# Designing a minibinder for Rof

A cysteine sits on a helix of our target, the Rof transcriptional antiterminator from Cocleimonas. Acidic and hydrophobic side chains continue along that helix, with strands and loops alongside. We approach this surface with an 80-residue minibinder. All structures and binding outcomes here are computed, not measured.

Target: MTYNPIQCQLYDYIEIACLRHYKLSIKLLDGSEIQGRAETTRIADKQEFLLISTEVASDINQDITQIRLDKIKSITALDRHAEFSTVEIN

Starting binder: GPAEKARAKEIIKWLKKKYDENAKYAESEEVMLKIYLEQLKKFGVELPDLLEKADPDTDEYWAARAIHKQVLRYKLKQQQ

Every change is made in the binder, and each design is compared with the current lead, initially the starting sequence.

## The cysteine and the neighbouring loops

Incorporating L51D and Y61M is predicted to reduce affinity sharply. Leu51 originally rests against the target's Cys8, and Tyr61 against its Pro5; the variant has no reliable docking position. Placing a charge at a nonpolar contact may be costly, but this design cannot separate the two changes.

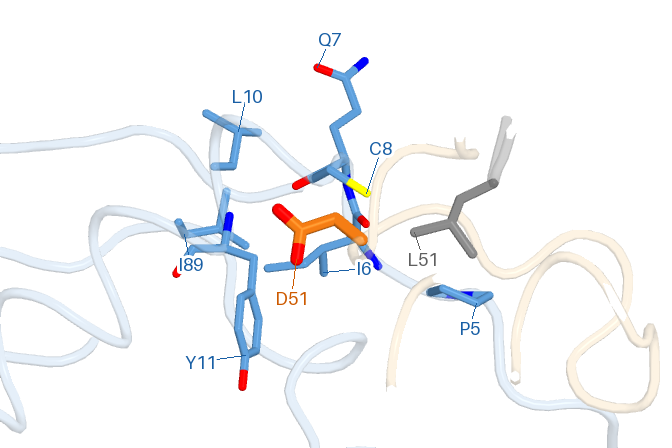
L51D laid onto the earlier pose near target Cys8 and Tyr11, with the old side chain gray, the new one orange and target residues blue. Dashes in these pictures mark polar contacts in a single prediction; a bond that most other predictions lack is treated as absent in the text.

The bottom line on W62D is much poorer predicted binding. Trp62, on the binder's fourth helix, lies against the target's Tyr3, Pro5, Ile43, Lys46, Gln47 and Glu48. With aspartate, no convincing complex emerges. A small acid probably cannot replace the broad indole ring.

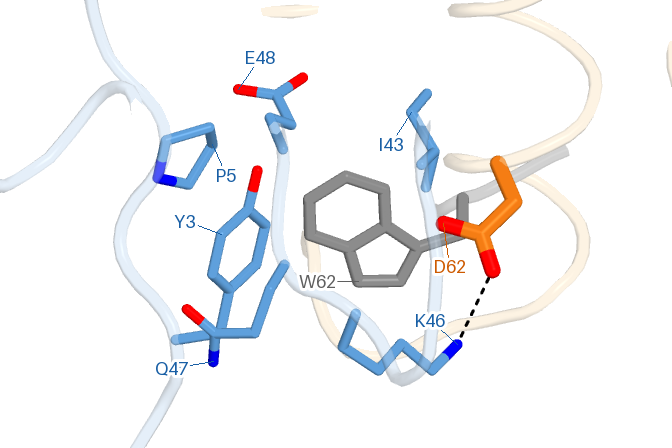
W62D beside target Tyr3, Pro5, Ile43 and Lys46.

Against the target, D57K makes for a better binder in the predictions. This loop residue gives up its salt bridge to the target's Lys46 but keeps its backbone hydrogen bond there. The contacts do not explain the gain. D57K joins the current lead.

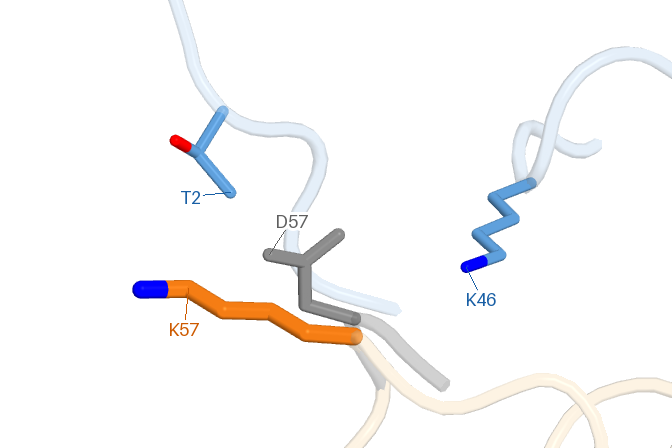
D57K near target Thr2 and Lys46.

Judged against the current lead, the L51E variant has a looser predicted hold. Glutamate still touches the target's Cys8 from the third helix, and binder His68 gains a hydrogen bond to target Asp12. However, binder Leu72 loses its packing on target Tyr11, and binder Arg73 and Leu76 lose theirs on target Glu15. The charge may unsettle the helices' fit.

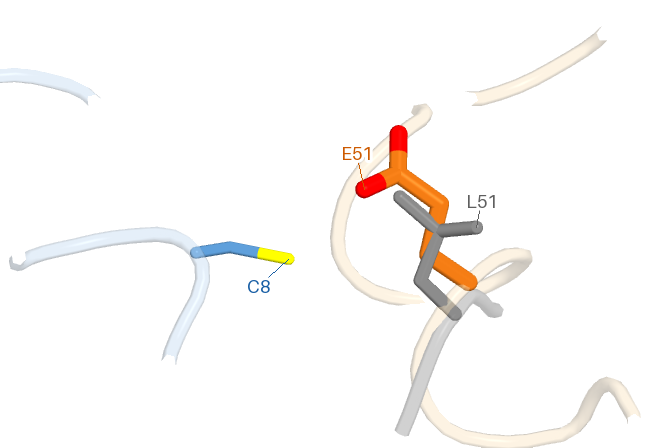
L51E beside target Cys8.

P48L is expected to underperform the current lead. Like proline, leucine touches the target's Cys8, yet binder Trp62, His68 and Leu72 lose contact with target Gln47, Cys8 and Tyr11, respectively. The bulkier side chain may nudge the partners apart.

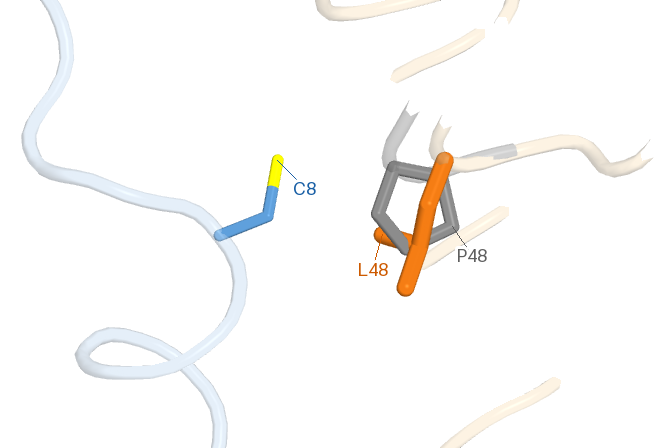
P48L beside target Cys8.

## The target's helix and the binder's scaffold

For L72T, the predicted binding is about unchanged. Leu72, on the fourth helix, covers the target's Tyr11, Asp12 and Glu15. Threonine gives up Tyr11 but hydrogen-bonds to Asp12, while binder Lys69 picks up target Ile43. These gains plausibly offset the loss, and the lead keeps leucine.

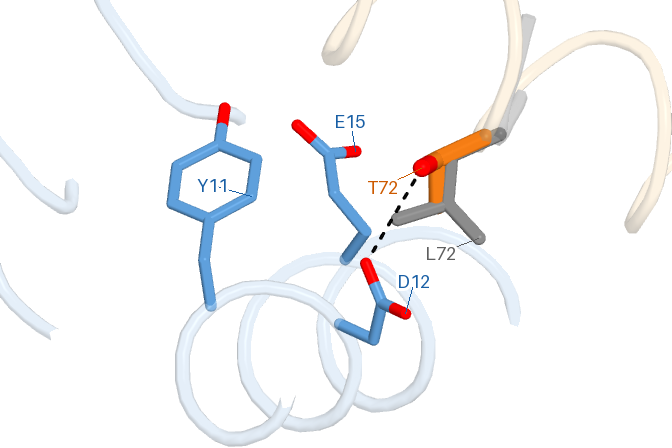
L72T facing target Tyr11, Asp12 and Glu15.

Incorporating Q39Y is predicted to boost affinity. Neither residue at this second-helix position touches the target consistently, and binder Leu76 even loses target Leu19. Any benefit is presumably indirect, perhaps through the binder's fold. Q39Y is carried forward.

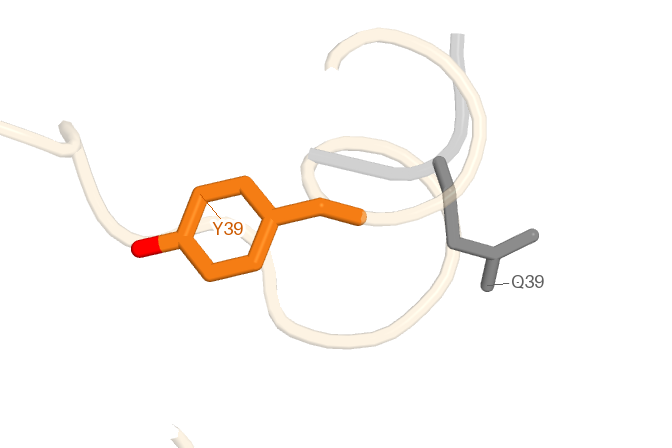
Q39Y, with no target residue close enough to draw.

The bottom line on S28D is essentially unaffected binding in the model. This loop position makes no lasting target contact as serine or aspartate, so the new charge has no evident partner. Serine stays.

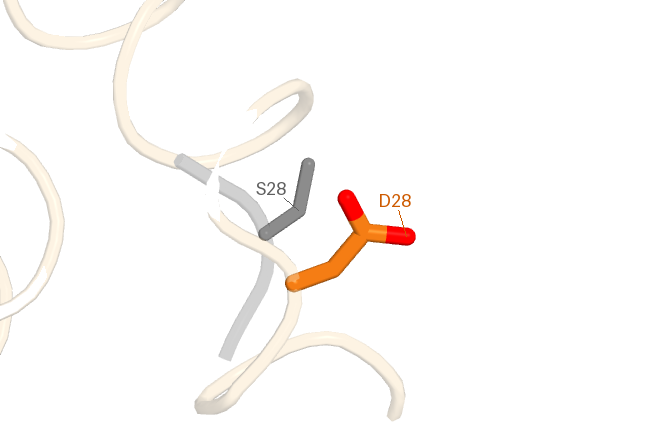
S28D, with no target residue nearby.

Against the target, L51N makes for a worse predicted binder. Asparagine gives up leucine's contact with the target's Cys8, and binder His68 loses that cysteine too. Taken with glutamate, this suggests that polar side chains suit the position poorly, charged or not.

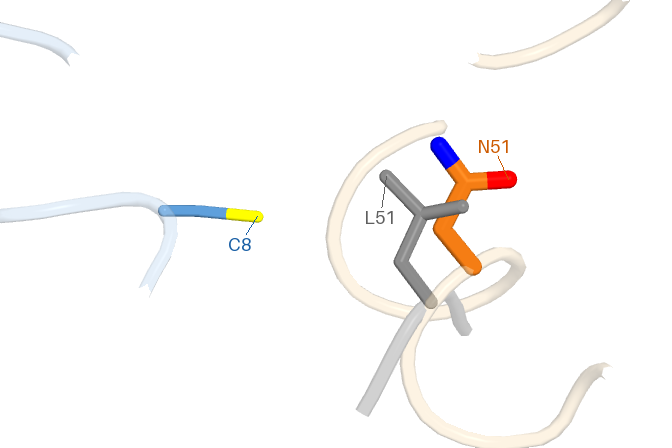
L51N near target Cys8.

Judged against the current lead, Q80R's predicted hold is neither firmer nor looser. The terminal glutamine lies against the target's Leu19 and Arg20. Arginine instead brings a like charge near Arg20, and binder Arg73 loses its hydrogen bonds to target Thr40 and Thr41. These apparent drawbacks barely register, and Gln80 stays.

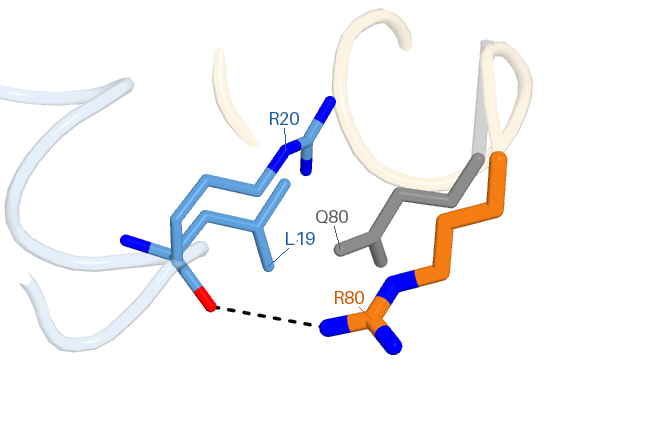
Q80R near target Leu19 and Arg20.

Together, I11L and L40K are expected to outperform the current lead. They sit on the binder's first and second helices, without stable target contacts before or after. The interface offers no explanation, and neither change can be credited alone. Both enter the lead.

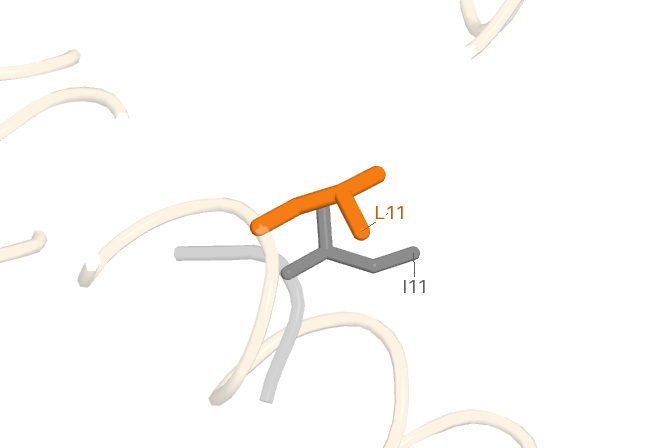
I11L, with no target residue close enough to draw.

For L51M, the predicted binding is about unchanged. Methionine only grazes the target's Cys8, yet it is tolerated where glutamate and asparagine are not. Nonpolar character may therefore matter more here than close contact with the cysteine. Leucine is retained.

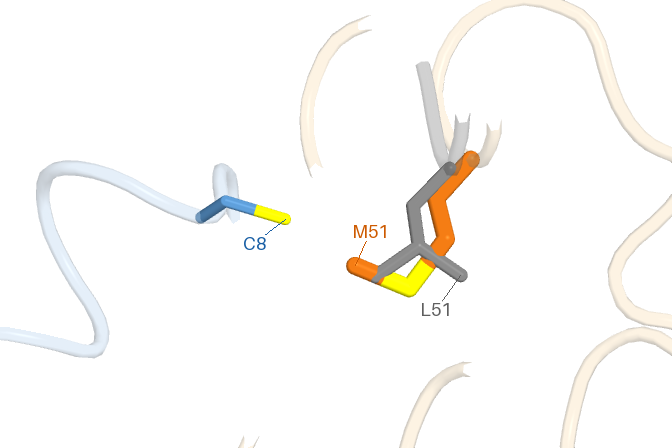
L51M near target Cys8.

## The acidic face of the target's helix

Incorporating R73F is predicted to reduce affinity. From the fourth helix, Arg73 forms a salt bridge with the target's Glu15 and hydrogen bonds with its Thr40 and Thr41. Phenylalanine can do neither and settles against target Leu19, which apparently does not repay the polar losses.

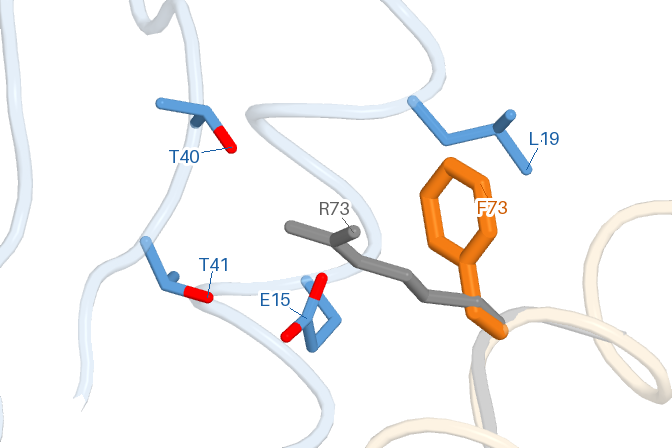
R73F among target Glu15, Leu19, Thr40 and Thr41.

The bottom line on L76N is little change in predicted binding. Leucine's packing on the target's Glu15 and Ile16 gives way to a hydrogen bond with its Asp12, and binder Leu72 loses target Glu15. As at position 72, a polar bond seems to compensate for lost packing. The lead keeps Leu76.

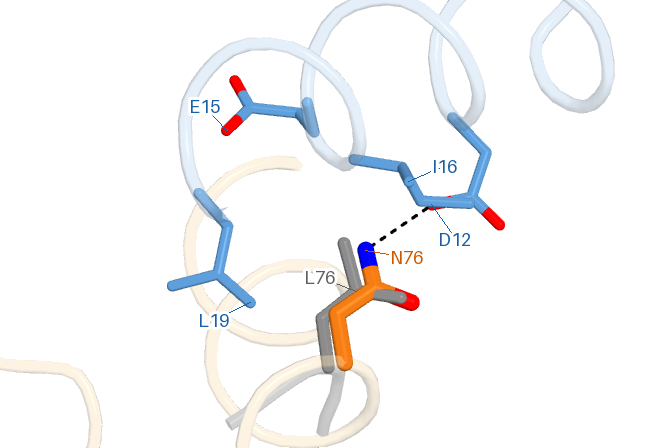
L76N near target Asp12, Glu15, Ile16 and Leu19.

Against the target, H68R makes for a better predicted binder. Arginine preserves histidine's contact with the target's Cys8 and adds a salt bridge to its Asp12, one helical turn along. That pairing probably outweighs two lost contacts, binder Leu51 with target Cys8 and binder Trp62 with target Gln47. H68R joins the lead.

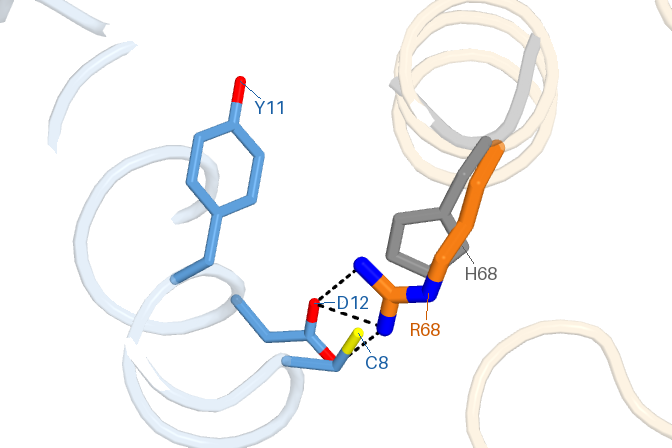
H68R beside target Cys8, Tyr11 and Asp12.

## Around the target's Lys46

Judged against the current lead, D59A holds about as firmly in the model. Asp59, early in the fourth helix, forms a salt bridge with the target's Lys46, which alanine scarcely reaches. Binder Arg73 meanwhile gains a hydrogen bond to target Thr41. The bridge appears dispensable, although the lead retains it.

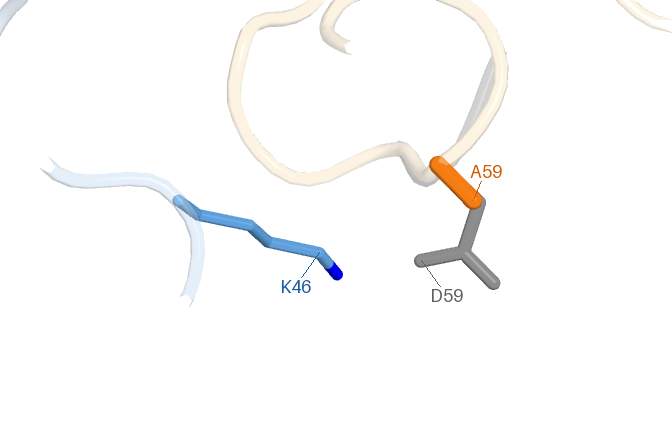
D59A near target Lys46.

The combination of W62N and L76G is expected to fall far below the current lead. It removes both the ring spanning the target's Tyr3, Pro5, Ile43, Lys46 and Glu48 and the leucine on its Glu15 and Ile16. No dependable docking remains. W62D makes the tryptophan's loss the likelier cause, but glycine may also destabilize the helix.

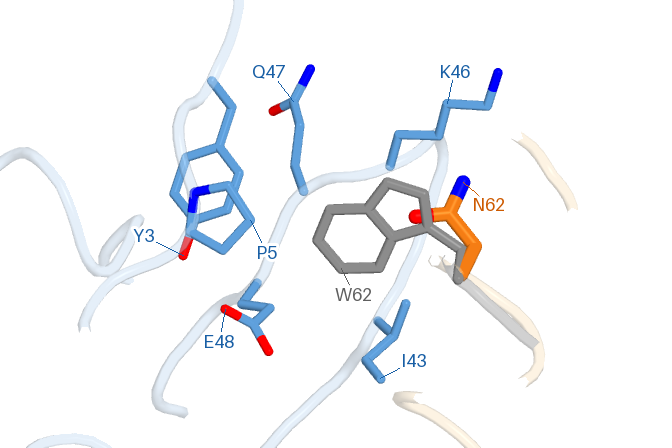
W62N laid onto the earlier pose beside target Tyr3, Pro5, Ile43 and Lys46.

For W62Q, predicted binding is greatly weakened. Of tryptophan's target partners, glutamine keeps only Ile43 and Lys46. Binder Lys57 loses its backbone bond to target Lys46, while binder Pro48 and Arg65 lose packing on target Cys8 and Glu48. New contacts from binder Leu51, Arg65 and Lys69 to the target's helix do not rescue it, suggesting that the large ring seats the whole interface.

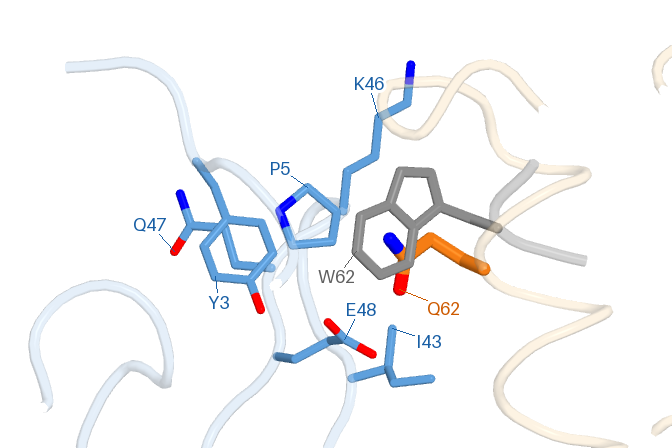
W62Q beside target Tyr3, Pro5, Ile43 and Lys46.

## What this target wants

The best design carries I11L, Q39Y, L40K, D57K and H68R. It has a confidently modelled interface and is predicted to bind far better than the start.

Final binder: GPAEKARAKELIKWLKKKYDENAKYAESEEVMLKIYLEYKKKFGVELPDLLEKADPKTDEYWAARAIRKQVLRYKLKQQQ

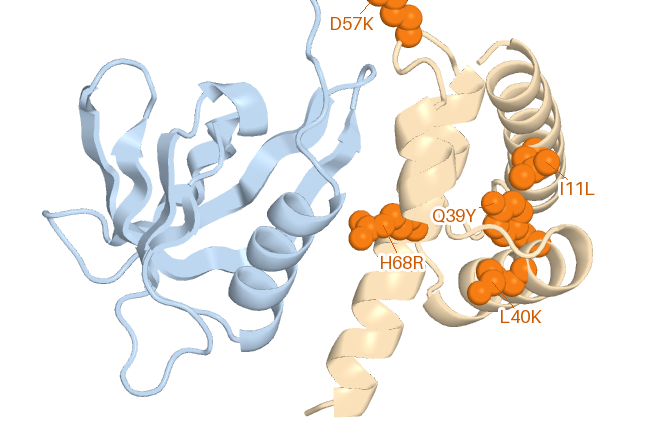
The final complex, with the target pale blue, the binder pale orange and changed side chains as orange spheres.

Above all, the predictions favor tryptophan at binder position 62, across the target's Tyr3, Pro5, Ile43, Lys46 and Glu48. Around the target's Cys8, they favor compact Pro48, a nonpolar residue at 51, and Arg68 reaching on to target Asp12. Binder Arg73 is preferred to phenylalanine near target Glu15, although only its packing persists in the final model. Binder Arg65 bonds to the target's Ile6 backbone and Glu48, and Lys69 to its Thr41, but neither is tested by a change.

Binder positions 72 and 76 accept leucine or a small polar residue that bonds to target Asp12. Near target Lys46, the predictions prefer lysine to aspartate at 57 and do not require the salt bridge from 59. They also favor Tyr39 and the Leu11–Lys40 combination, away from the interface. The changes to avoid are smaller polar residues at 62, polar or acidic ones at 51, leucine at 48 and phenylalanine at 73.